# An Antibody Fv Against a CZB Domain-Containing Protein

The surface covered by this antibody is formed by neighbouring helices and a short loop of a CZB domain-containing protein from Chitinibacteraceae. It mixes exposed hydrophobic side chains with polar and charged groups.

Target sequence: MEKLVAANQLNTFVEVSKIDHIAFKFKVYESVAGGAAMPNINDPHQCRFGRWYYEGEGKAQAGNHPVYRELEAPHNEIHQMGSQAFSAWQAGQKSQVIEALNRMENTSLKMIHILDKLID

Starting Fv: VH: EVQLVESGGGLVKPGGSLRLSCAASGFTFGDYEMNWVRQAPGKGLEWVGRIGTKANGSPTDYAAPVKGRFTISRDDSKNTLYLQMNSLKSEDTAVYYCTTEQYDPSTNTYIDYWGQGTLVTVSS VL: QSVLTQPPSVSGAPGQRVTISCTGSSSDIGLIILVYWYQQLPGTAPKLIIYGNSNRPSGVPDRFSASKSGPSASLAITGLQAEDEADYYCQSLDFSLDIFEVFGTGTKVTVL

Here is the predicted structure of the unmutated complex.
């Protein structure tokens, strides 16, 4: 019973994290489209995944899995690319906006793949 | 001097295929996203598609009318951009331009390069 | 896909000011966020005259200016000259699952 509950909690968090990464992409798009001041979304420690990984239950739930440490770099890169897309938009640099968004999407796909391995 | 030179245009029947090339010189081709833009005779500009840099995995995006029929590729070792056009339709008749634009931080300038275009005519 | 609508033509006498509008649908997320303007002289390839909503590349005269407000952008040509007779296109990004680029319908500027 306790093993089954713990496995379900990790699986649920993994699925929520995949949704969050998709939502982050659209949040960057909305910030670019709306001209709104960018919130501090470039801080990888302050999103739901970042809090789980750095401050929360990540090590307890998944720290023994071989791929756990592989999550940090792509997660940080996604935030960096979102920030770079917004800065390029402020500077009027179309190709750099597109390049940052493409890199962000490629890295998001890598992270989703790693998250899937975490629950195998 | 920067040059973009398109080639491979010509007359083709509906349903046919054609491959366009764009030879690039005078800049570091591999660092640039590349675009195809077309213009039907007497009509406006229409974006066809884009291919990103190899560093980003050469991601492609296509306009809806050509998606599934056209394929953009690049060969950075030959400084060449390609457009493979399959299942051609009369509405694909146009001058096809390869083009790129980018802010260059090393020179603090905005780069805008277009080729001269190559004509594709799709007619029975 | 999204559409950027421009007037088919505008005209002015030498020395006058003309403006060209470029309007996307108000329901199009991502459209009209980073507007570029191109000039196409007869028989030539297009040339970029405005990037990033209002910036002029080196070599473009300051009588060309542009602005953006919400779903609308505008190009102004002051001190109209014979060599300004050309077709003008706006362009913007259109964000969806893919990143599309959209040209406006085009405007012919005639110098009287």
């Amino acid at each position: 019973m306790e093993k089954l509950v713990a496995a379900n909690q990790l699986n649920t968090f993994v699925e929520v994290s995949k949704i969050d990464h998709i939502a982050f992409k659209f949040k960057v798009y909305e910030s670019v489209a709306g001209g709104a001041a960018m919130p501090n979304i470039n801080d990888p420690h302050q999103c739901r995944f970042g809090r789980w990984y750095y401050e929360g239950e990540g090590k307890a739930q998944a720290g023994n899995h071989p791929v756990y440490r592989e999550l940090e770099a792509p997660h940080n890169e996604i935030h960096q690319m979102g920030s770079q897309a917004f800065s390029a938009w402020q500077a009027g640099q179309k190709s750099q906006v597109i390049e940052a968004l493409n890199r962000m999407e490629n890295t998001s796909l890598k992270m989703i793949h790693i998250l899937d391995k975490l629950i195998d | 001097e920067v040059q973009l030179v398109e080639s491979g245009g010509g007359l083709v029947k509906p349903g046919g295929s054609l491959r366009l090339s764009c030879a690039a010189s005078g800049f570091t081709f591999g660092d640039y996203e590349m675009n195809w833009v077309r213009q039907a005779p007497g009509k406006g500009l229409e974006w066809v598609g884009r291919i990103g840099t190899k560093a980003n995995g050469s991601p492609t995006d296509y306009a809806a009318p050509v998606k599934g029929r056209f394929t953009i590729s690049r060969d950075d070792s030959k400084n060449t951009l390609y457009l493979q056009m399959n299942s051609l339709k009369s509405e694909d008749t146009a001058v096809y331009y390869c083009t790129t634009e980018q802010y260059d931080p090393s020179t603090n300038t905005y780069i805008d390069y277009w080729g001269q275009g190559t004509l594709v005519t799709v007619s029975s | 896909q999204s559409v950027l609508t421009q007037p088919p033509s505008v005209s002015g006498a030498p020395g006058q000011r003309v403006t060209i509008s470029c309007t996307g649908s108000s329901s199009d997320i991502g459209l009209i966020i980073l507007v570029y303007w191109y000039q196409q002289l007869p028989g030539t390839a297009p040339k970029l005259i405005i990037y990033g909503n209002s910036n002029r590349p080196s070599g473009v005269p300051d009588r060309f200016s542009a602005s953006k407000s919400g779903p609308s952008a505008s190009l102004a040509i002051t001190g109209l000259q014979a060599e300004d007779e050309a077709d003008y296109y706006c362009q913007s990004l259109d964000f969806s699952l893919d990143i599309f680029e959209v040209f406006g319908t085009g405007t012919k500027v005639t110098v009287l």

Every structure and binding outcome here comes from computation rather than experiment. Binder residues are marked VH or VL and numbered sequentially along each chain, not by an antibody scheme; unmarked residues belong to the target. Each variant is built on and compared with the baseline, the best design so far.

## CDR-L1 and the heavy-chain loops

The first variant is VL Ile33Leu/Tyr36His. In CDR-L1, VL Ile33 packs against Val32 and Ala33, while VL Tyr36 hydrogen-bonds to the backbone of Gly92 and Lys94. Predicted binding is greatly weakened relative to the baseline, and no reliable complex emerges. Either altered branching or the shorter ring could be responsible.

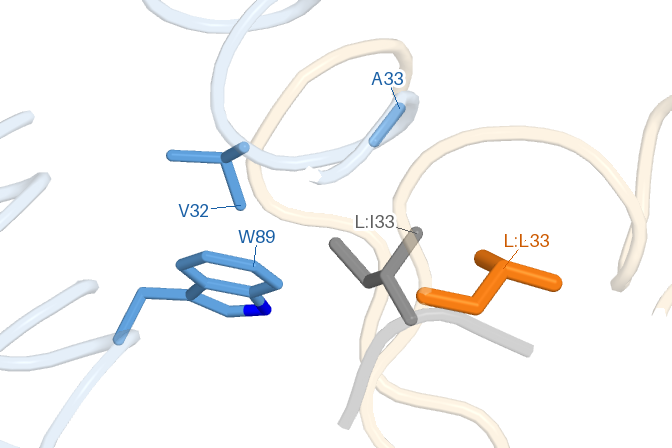
VL Ile33Leu is overlaid near Val32, Ala33 and Trp89, with the old side chain gray, the new one orange and the target blue. The close-ups each come from a single predicted structure, whose polar contacts are dashed; the description keeps to bonds found in a majority of the models.

In VH Gln102Trp/VL Ile32Gly, the glutamine in CDR-H3 only grazes Ser95 and Gln96, and the isoleucine makes no lasting contact. Predicted binding gets better, and this variant becomes the baseline. The tryptophan remains peripheral, but VL Gly32 forms backbone hydrogen bonds with Ala33 and Trp89, the latter previously bonded to VL Ile33. Glycine may let the loop settle closer, although neither edit is tested alone.

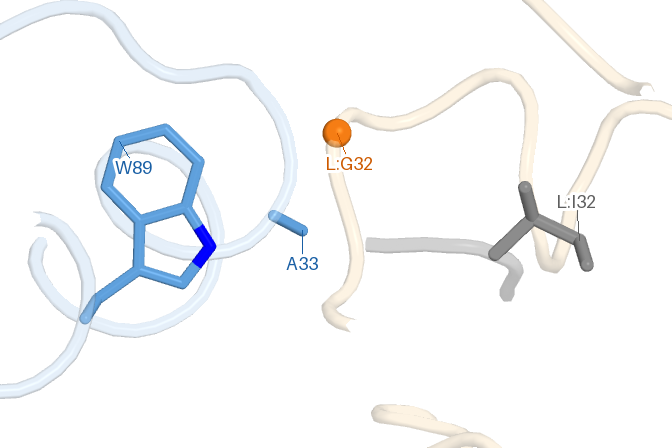
VL Ile32Gly is overlaid beside Ala33 and Trp89.

VH Arg50Leu/VL Ile33Met replaces a CDR-H2 arginine resting on Ile98 and an isoleucine now resting on Ala33. The outcome for modelled engagement is a large loss, with no dependable pose. Leucine may lack the arginine's reach, but the pair leaves the cause open.

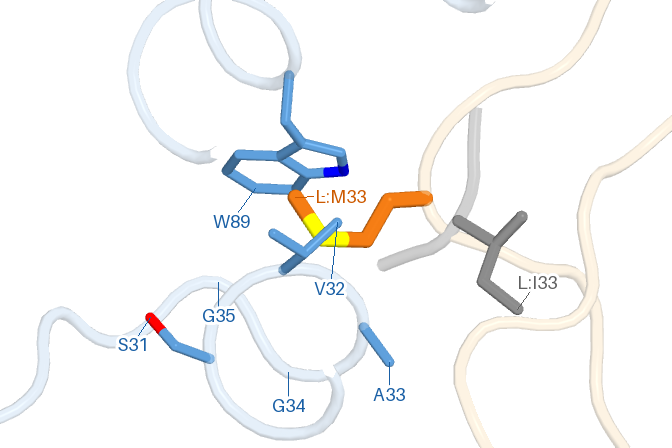
VL Ile33Met is overlaid near Val32, Ala33 and Trp89.

VH Pro59His/VL Tyr36Phe changes a proline lying against Asn102 and the tyrosine bonded to the target backbone. The predicted result is weaker binding. Both new rings keep the packing, but phenylalanine has no hydroxyl for those bonds, and VL Gly32 loses its bonds too. Reduced polar contact or the loss of proline's rigidity could contribute.

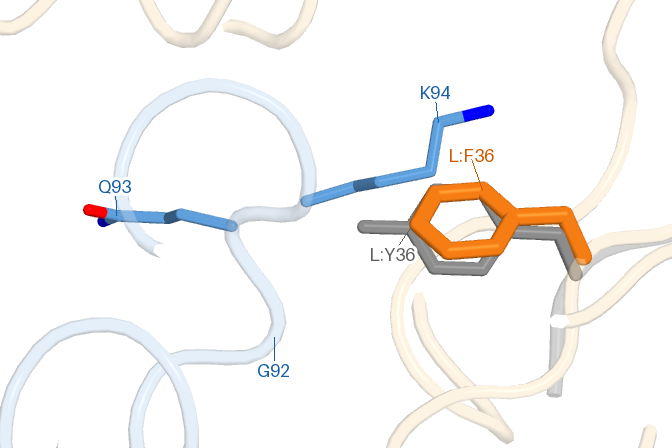
VL Tyr36Phe is shown with Gly92, Gln93 and Lys94.

VH Arg50Tyr/Tyr103Asn alters the arginine on Ile98 and a CDR-H3 tyrosine that lies against Gln93, its backbone bonded to Gln96. Predicted binding gets far worse, and the complex cannot be placed confidently. Removing the arginine again is one suspect; losing the ring over Gln93 is another.

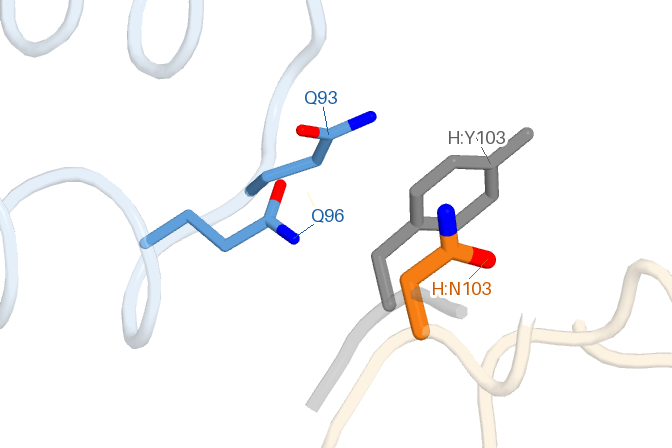
VH Tyr103Asn is overlaid near Gln93 and Gln96.

## CDR-L3 and its neighbours

VL Leu93Lys replaces a CDR-L3 leucine packed against Lys94. The outcome is a severe loss of predicted engagement, without a credible pose. This single edit probably exchanges useful nonpolar packing for repulsion between two lysines.

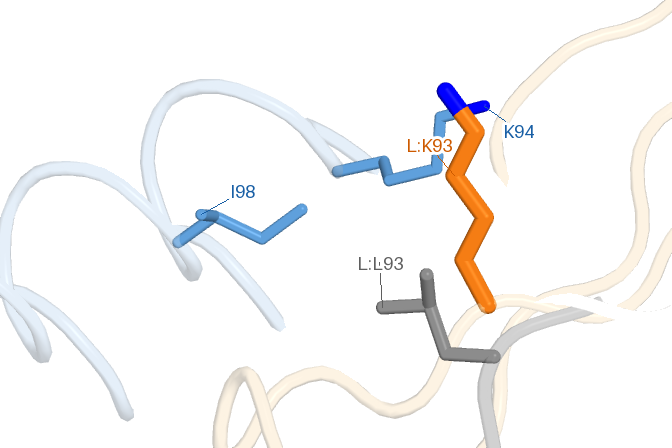
VL Leu93Lys is overlaid near Lys94 and Ile98.

VL Leu34Phe/Leu97Ile changes one leucine on Trp89 and Gly92 and another that brushes Lys25, Phe26 and Tyr29. Predicted binding is essentially unchanged, so the baseline stands. The phenylalanine also reaches Lys94 and Val97, while the isoleucine stays marginal. Extra contact does not necessarily bring a gain.

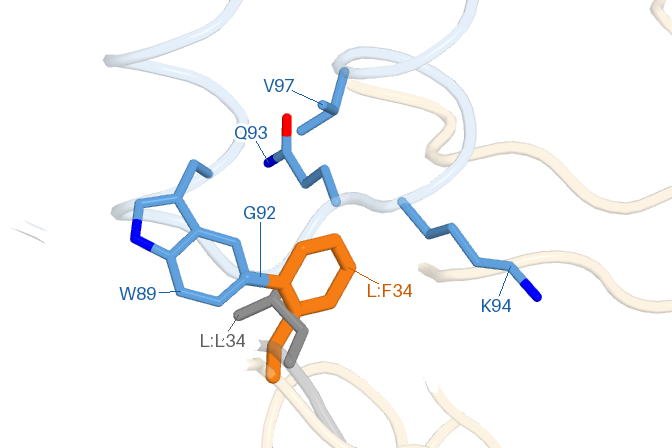
VL Leu34Phe is shown with Trp89, Gly92, Lys94 and Val97.

VL Tyr51Phe/Ile99Phe alters a framework tyrosine skimming Gly92 and a CDR-L3 isoleucine against Tyr29 and Leu101. Modelled binding gets worse. VL Phe99 keeps both partners and adds Ile98, and VL Phe51 stays at the margin, so the contacts do not explain the decline.

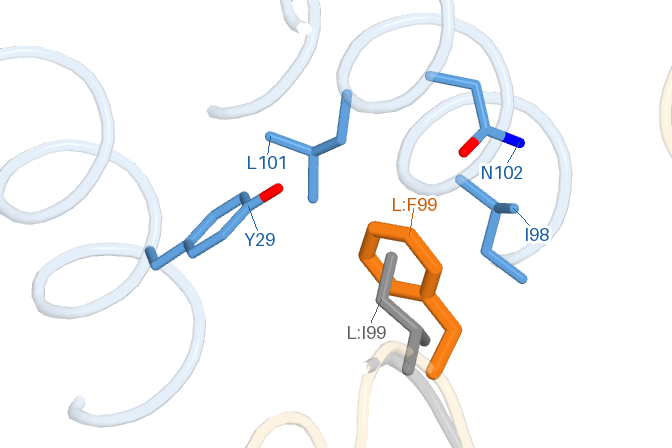
VL Ile99Phe is shown with Tyr29, Ile98 and Leu101.

VL Gln91Lys replaces a glutamine that hydrogen-bonds to Lys94. The predicted outcome is a large loss, with no trustworthy complex. Lysine cannot accept that bond, and its charge probably repels the target's amine.

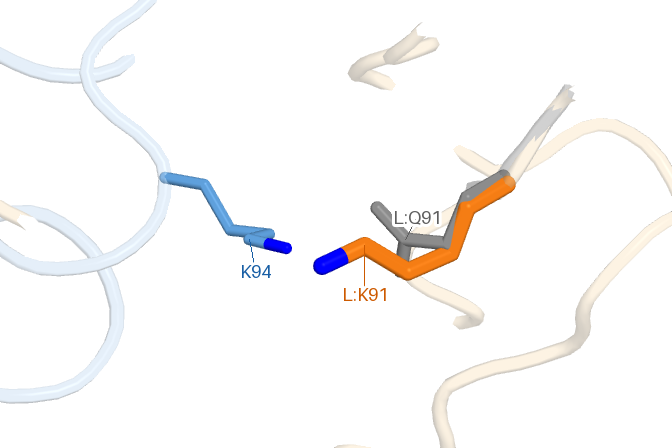
VL Gln91Lys is overlaid near Lys94.

VH Tyr103Asp/VL Phe95Ile removes two rings, one over Gln93 and one against Tyr29 and Val32. Predicted binding is sharply weakened, and the pose becomes uncertain. The smaller side chains plausibly cover these surfaces less well, although their effects cannot be separated.

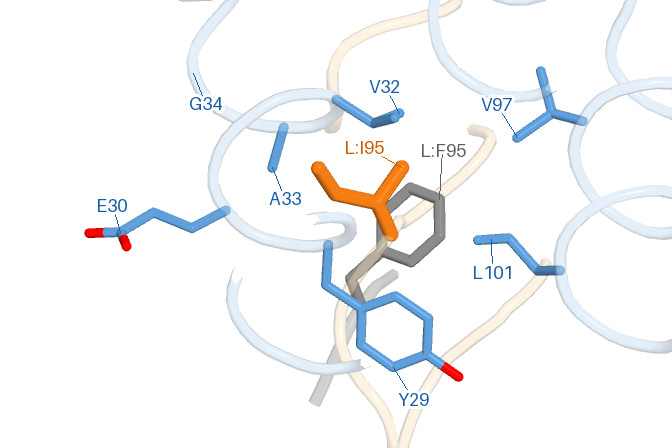
VL Phe95Ile is overlaid near Tyr29, Val32 and Leu101.

VH Tyr103Phe/VL Leu34Gly revisits the tyrosine on Gln93 and the leucine on Trp89 and Gly92. Predicted binding stays about where it was, and neither edit is kept. The phenylalanine preserves the tyrosine's contacts, suggesting that the hydroxyl is dispensable. The glycine makes no stable contact, so VL position 34, which also accepts phenylalanine, appears permissive.

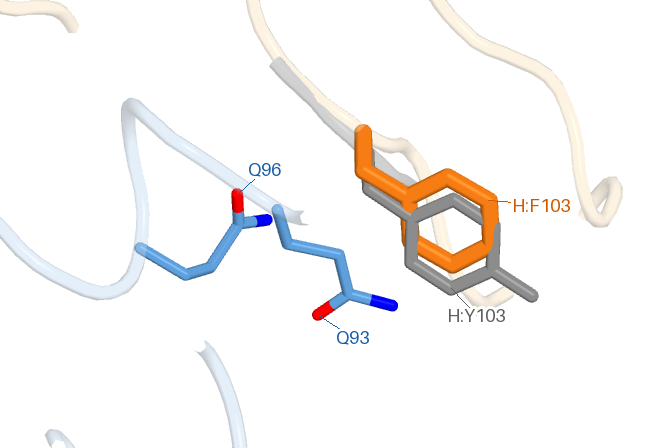
VH Tyr103Phe is shown with Gln93 and Gln96.

## The heavy chain along the Ser95–Asn102 helix

VH Gly52Gln/VL Gln91Asp changes a CDR-H2 glycine just within reach of Asn102 and the glutamine bonded to Lys94. The outcome for computed engagement is a large loss. The aspartate forms a salt bridge with Lys94 and the new glutamine meets Asn102, but VH Asn56 loses its contacts with Glu99 and Asn102. Added bulk may displace CDR-H2, so the aspartate cannot be judged alone.

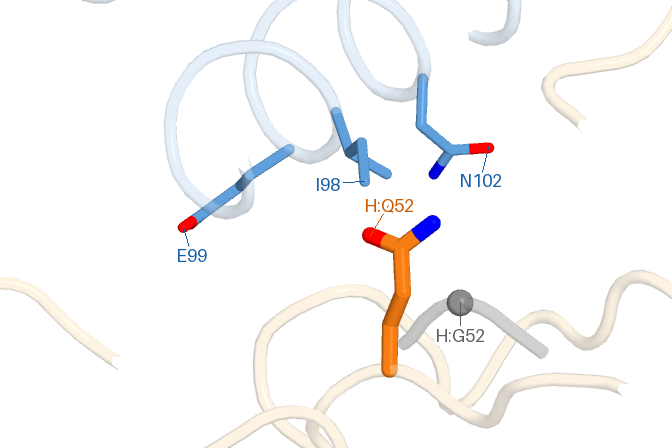
VH Gly52Gln is shown with Ile98, Glu99 and Asn102.

VH Glu33Tyr replaces a CDR-H1 glutamate lying on Ser95 and Ile98. Predicted binding is improved, making this the new baseline. Tyrosine keeps both partners, and CDR-H3 shifts its contacts toward Ser95 through VH Tyr103 and VH Tyr110. A ring probably suits nonpolar Ile98 better than a carboxylate does, and it removes a negative charge near Glu99.

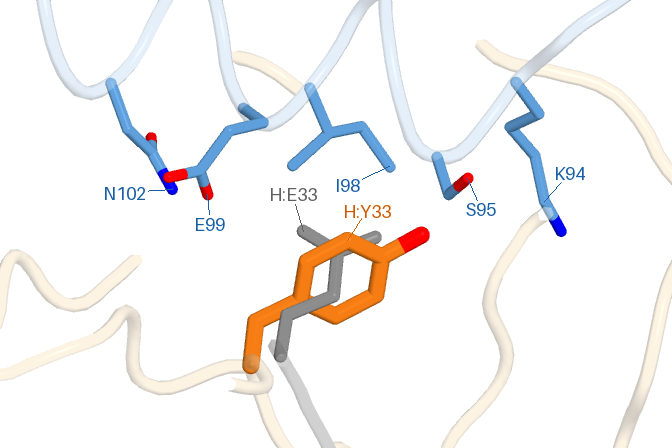
VH Glu33Tyr is shown with Ser95, Ile98 and Glu99.

VH Gly52Leu/VL Ile29Ala changes the glycine near Asn102 and a CDR-L1 isoleucine with no steady target contact. Modelled binding gets much worse. The leucine meets Asn102, but VH Asn56 and VH Pro59 lose their packing there, while the alanine stays out of contact. Both larger residues at VH position 52 thus accompany lost CDR-H2 contacts, which suggests crowding.

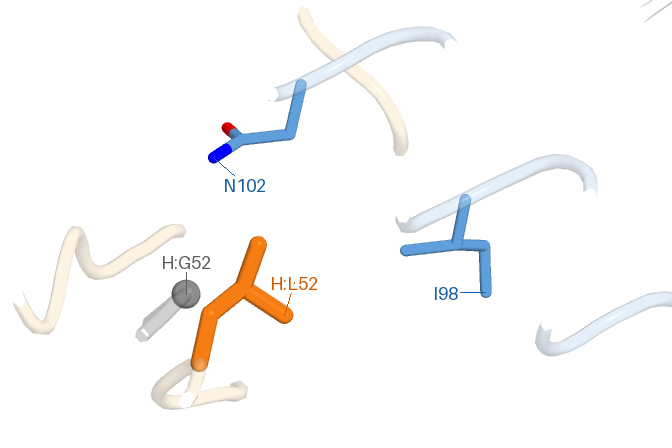
VH Gly52Leu is shown with Ile98 and Asn102.

## CDR-L1 around Trp89 and Lys94

VL Tyr36His, now alone, replaces the tyrosine bonded to the backbone of Gly92 and Lys94. The outcome is no real change in predicted engagement, and the baseline remains. Histidine still packs against Lys94 without those bonds, so they appear dispensable here. This casts suspicion on the partner edits VL Ile33Leu and VH Pro59His in the earlier pairs, although the baseline has since changed.

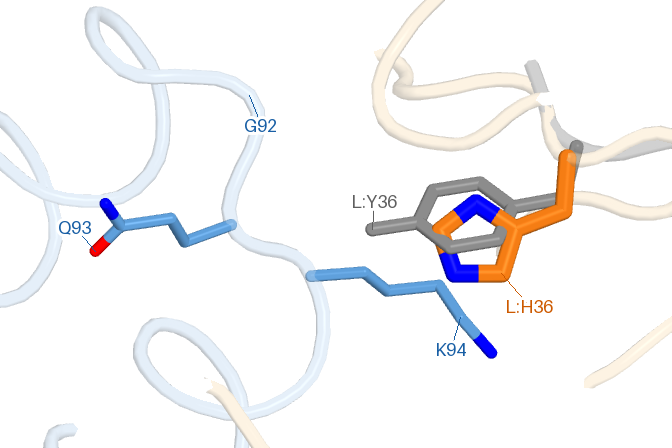
VL Tyr36His is shown with Gly92, Gln93 and Lys94.

VL Ile29Thr/Tyr36Glu changes the noncontacting isoleucine and the same tyrosine beside Lys94. Predicted binding improves relative to the baseline, and both edits are carried forward. The glutamate retains the packing and adds a salt bridge to Lys94, whose backbone gains a hydrogen bond from VH Tyr110. Charge complementarity is a plausible reason, but the threonine, though still out of contact, may help shape the loop.

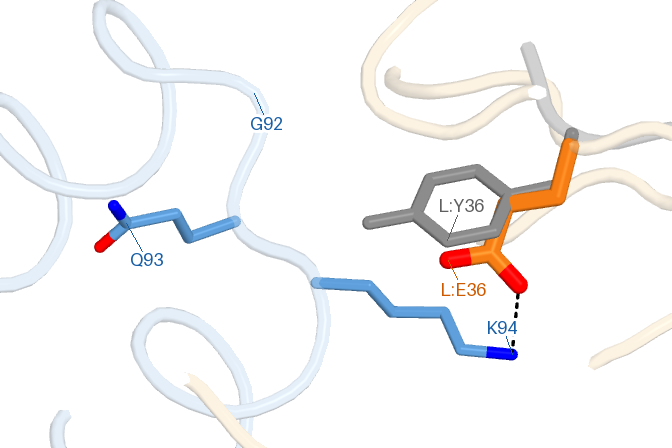
VL Tyr36Glu is shown with Gly92, Gln93 and Lys94.

VL Ile33Met replaces an isoleucine that now packs against Tyr29, Val32 and Trp89, with a backbone bond to Trp89. Predicted binding stays much the same, and the edit is not retained. Methionine merely brushes Ala33, so the contacts do not explain this tolerance. The result points toward VH Arg50Leu as the costly half of their earlier pairing, albeit on a different baseline.

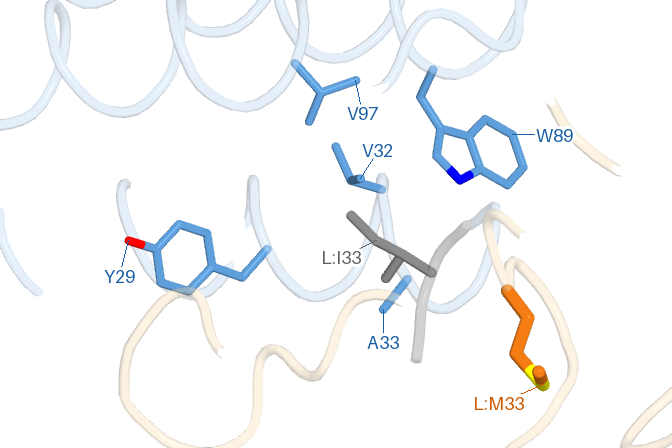
VL Ile33Met is shown with Tyr29, Val32, Ala33 and Trp89.

## What the target wants from a binder

The best design carries VH Glu33Tyr/Gln102Trp and VL Ile29Thr/Ile32Gly/Tyr36Glu. It is predicted to bind far better than the starting Fv, through a confidently modelled interface.

Final Fv: VH: EVQLVESGGGLVKPGGSLRLSCAASGFTFGDYYMNWVRQAPGKGLEWVGRIGTKANGSPTDYAAPVKGRFTISRDDSKNTLYLQMNSLKSEDTAVYYCTTEWYDPSTNTYIDYWGQGTLVTVSS VL: QSVLTQPPSVSGAPGQRVTISCTGSSSDTGLGILVEWYQQLPGTAPKLIIYGNSNRPSGVPDRFSASKSGPSASLAITGLQAEDEADYYCQSLDFSLDIFEVFGTGTKVTVL

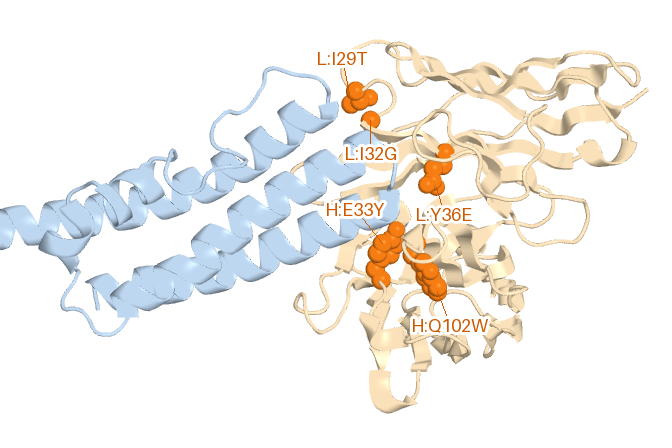
The final complex shows the target in pale blue and the binder in pale orange, with side chains that differ from the start as orange spheres.

The predictions favor surrounding Lys94 with acids and hydrogen-bond acceptors. VH Glu101, VL Glu101 and VL Glu36 form salt bridges to it, VL Gln91 accepts a hydrogen bond, and VL Leu93 provides nonpolar packing. Lysine at VL position 91 or 93 is strongly disfavored.

Around this charged centre, they favor broad side chains: VH Tyr33 on Ser95 and Ile98, and probably an aromatic ring at VH position 103 over Gln93 and VL Phe95 against Tyr29 and Leu101. The long VH Arg50 on Ile98 also seems worth keeping, although the evidence for these last three comes from paired edits.

Where loops approach the target closely, the predictions lean toward glycine, as at VL position 32 and especially VH position 52, where bulk near Asn102 is best avoided. VL position 34 accepts large or small residues, and adding contacts there brings no predicted benefit.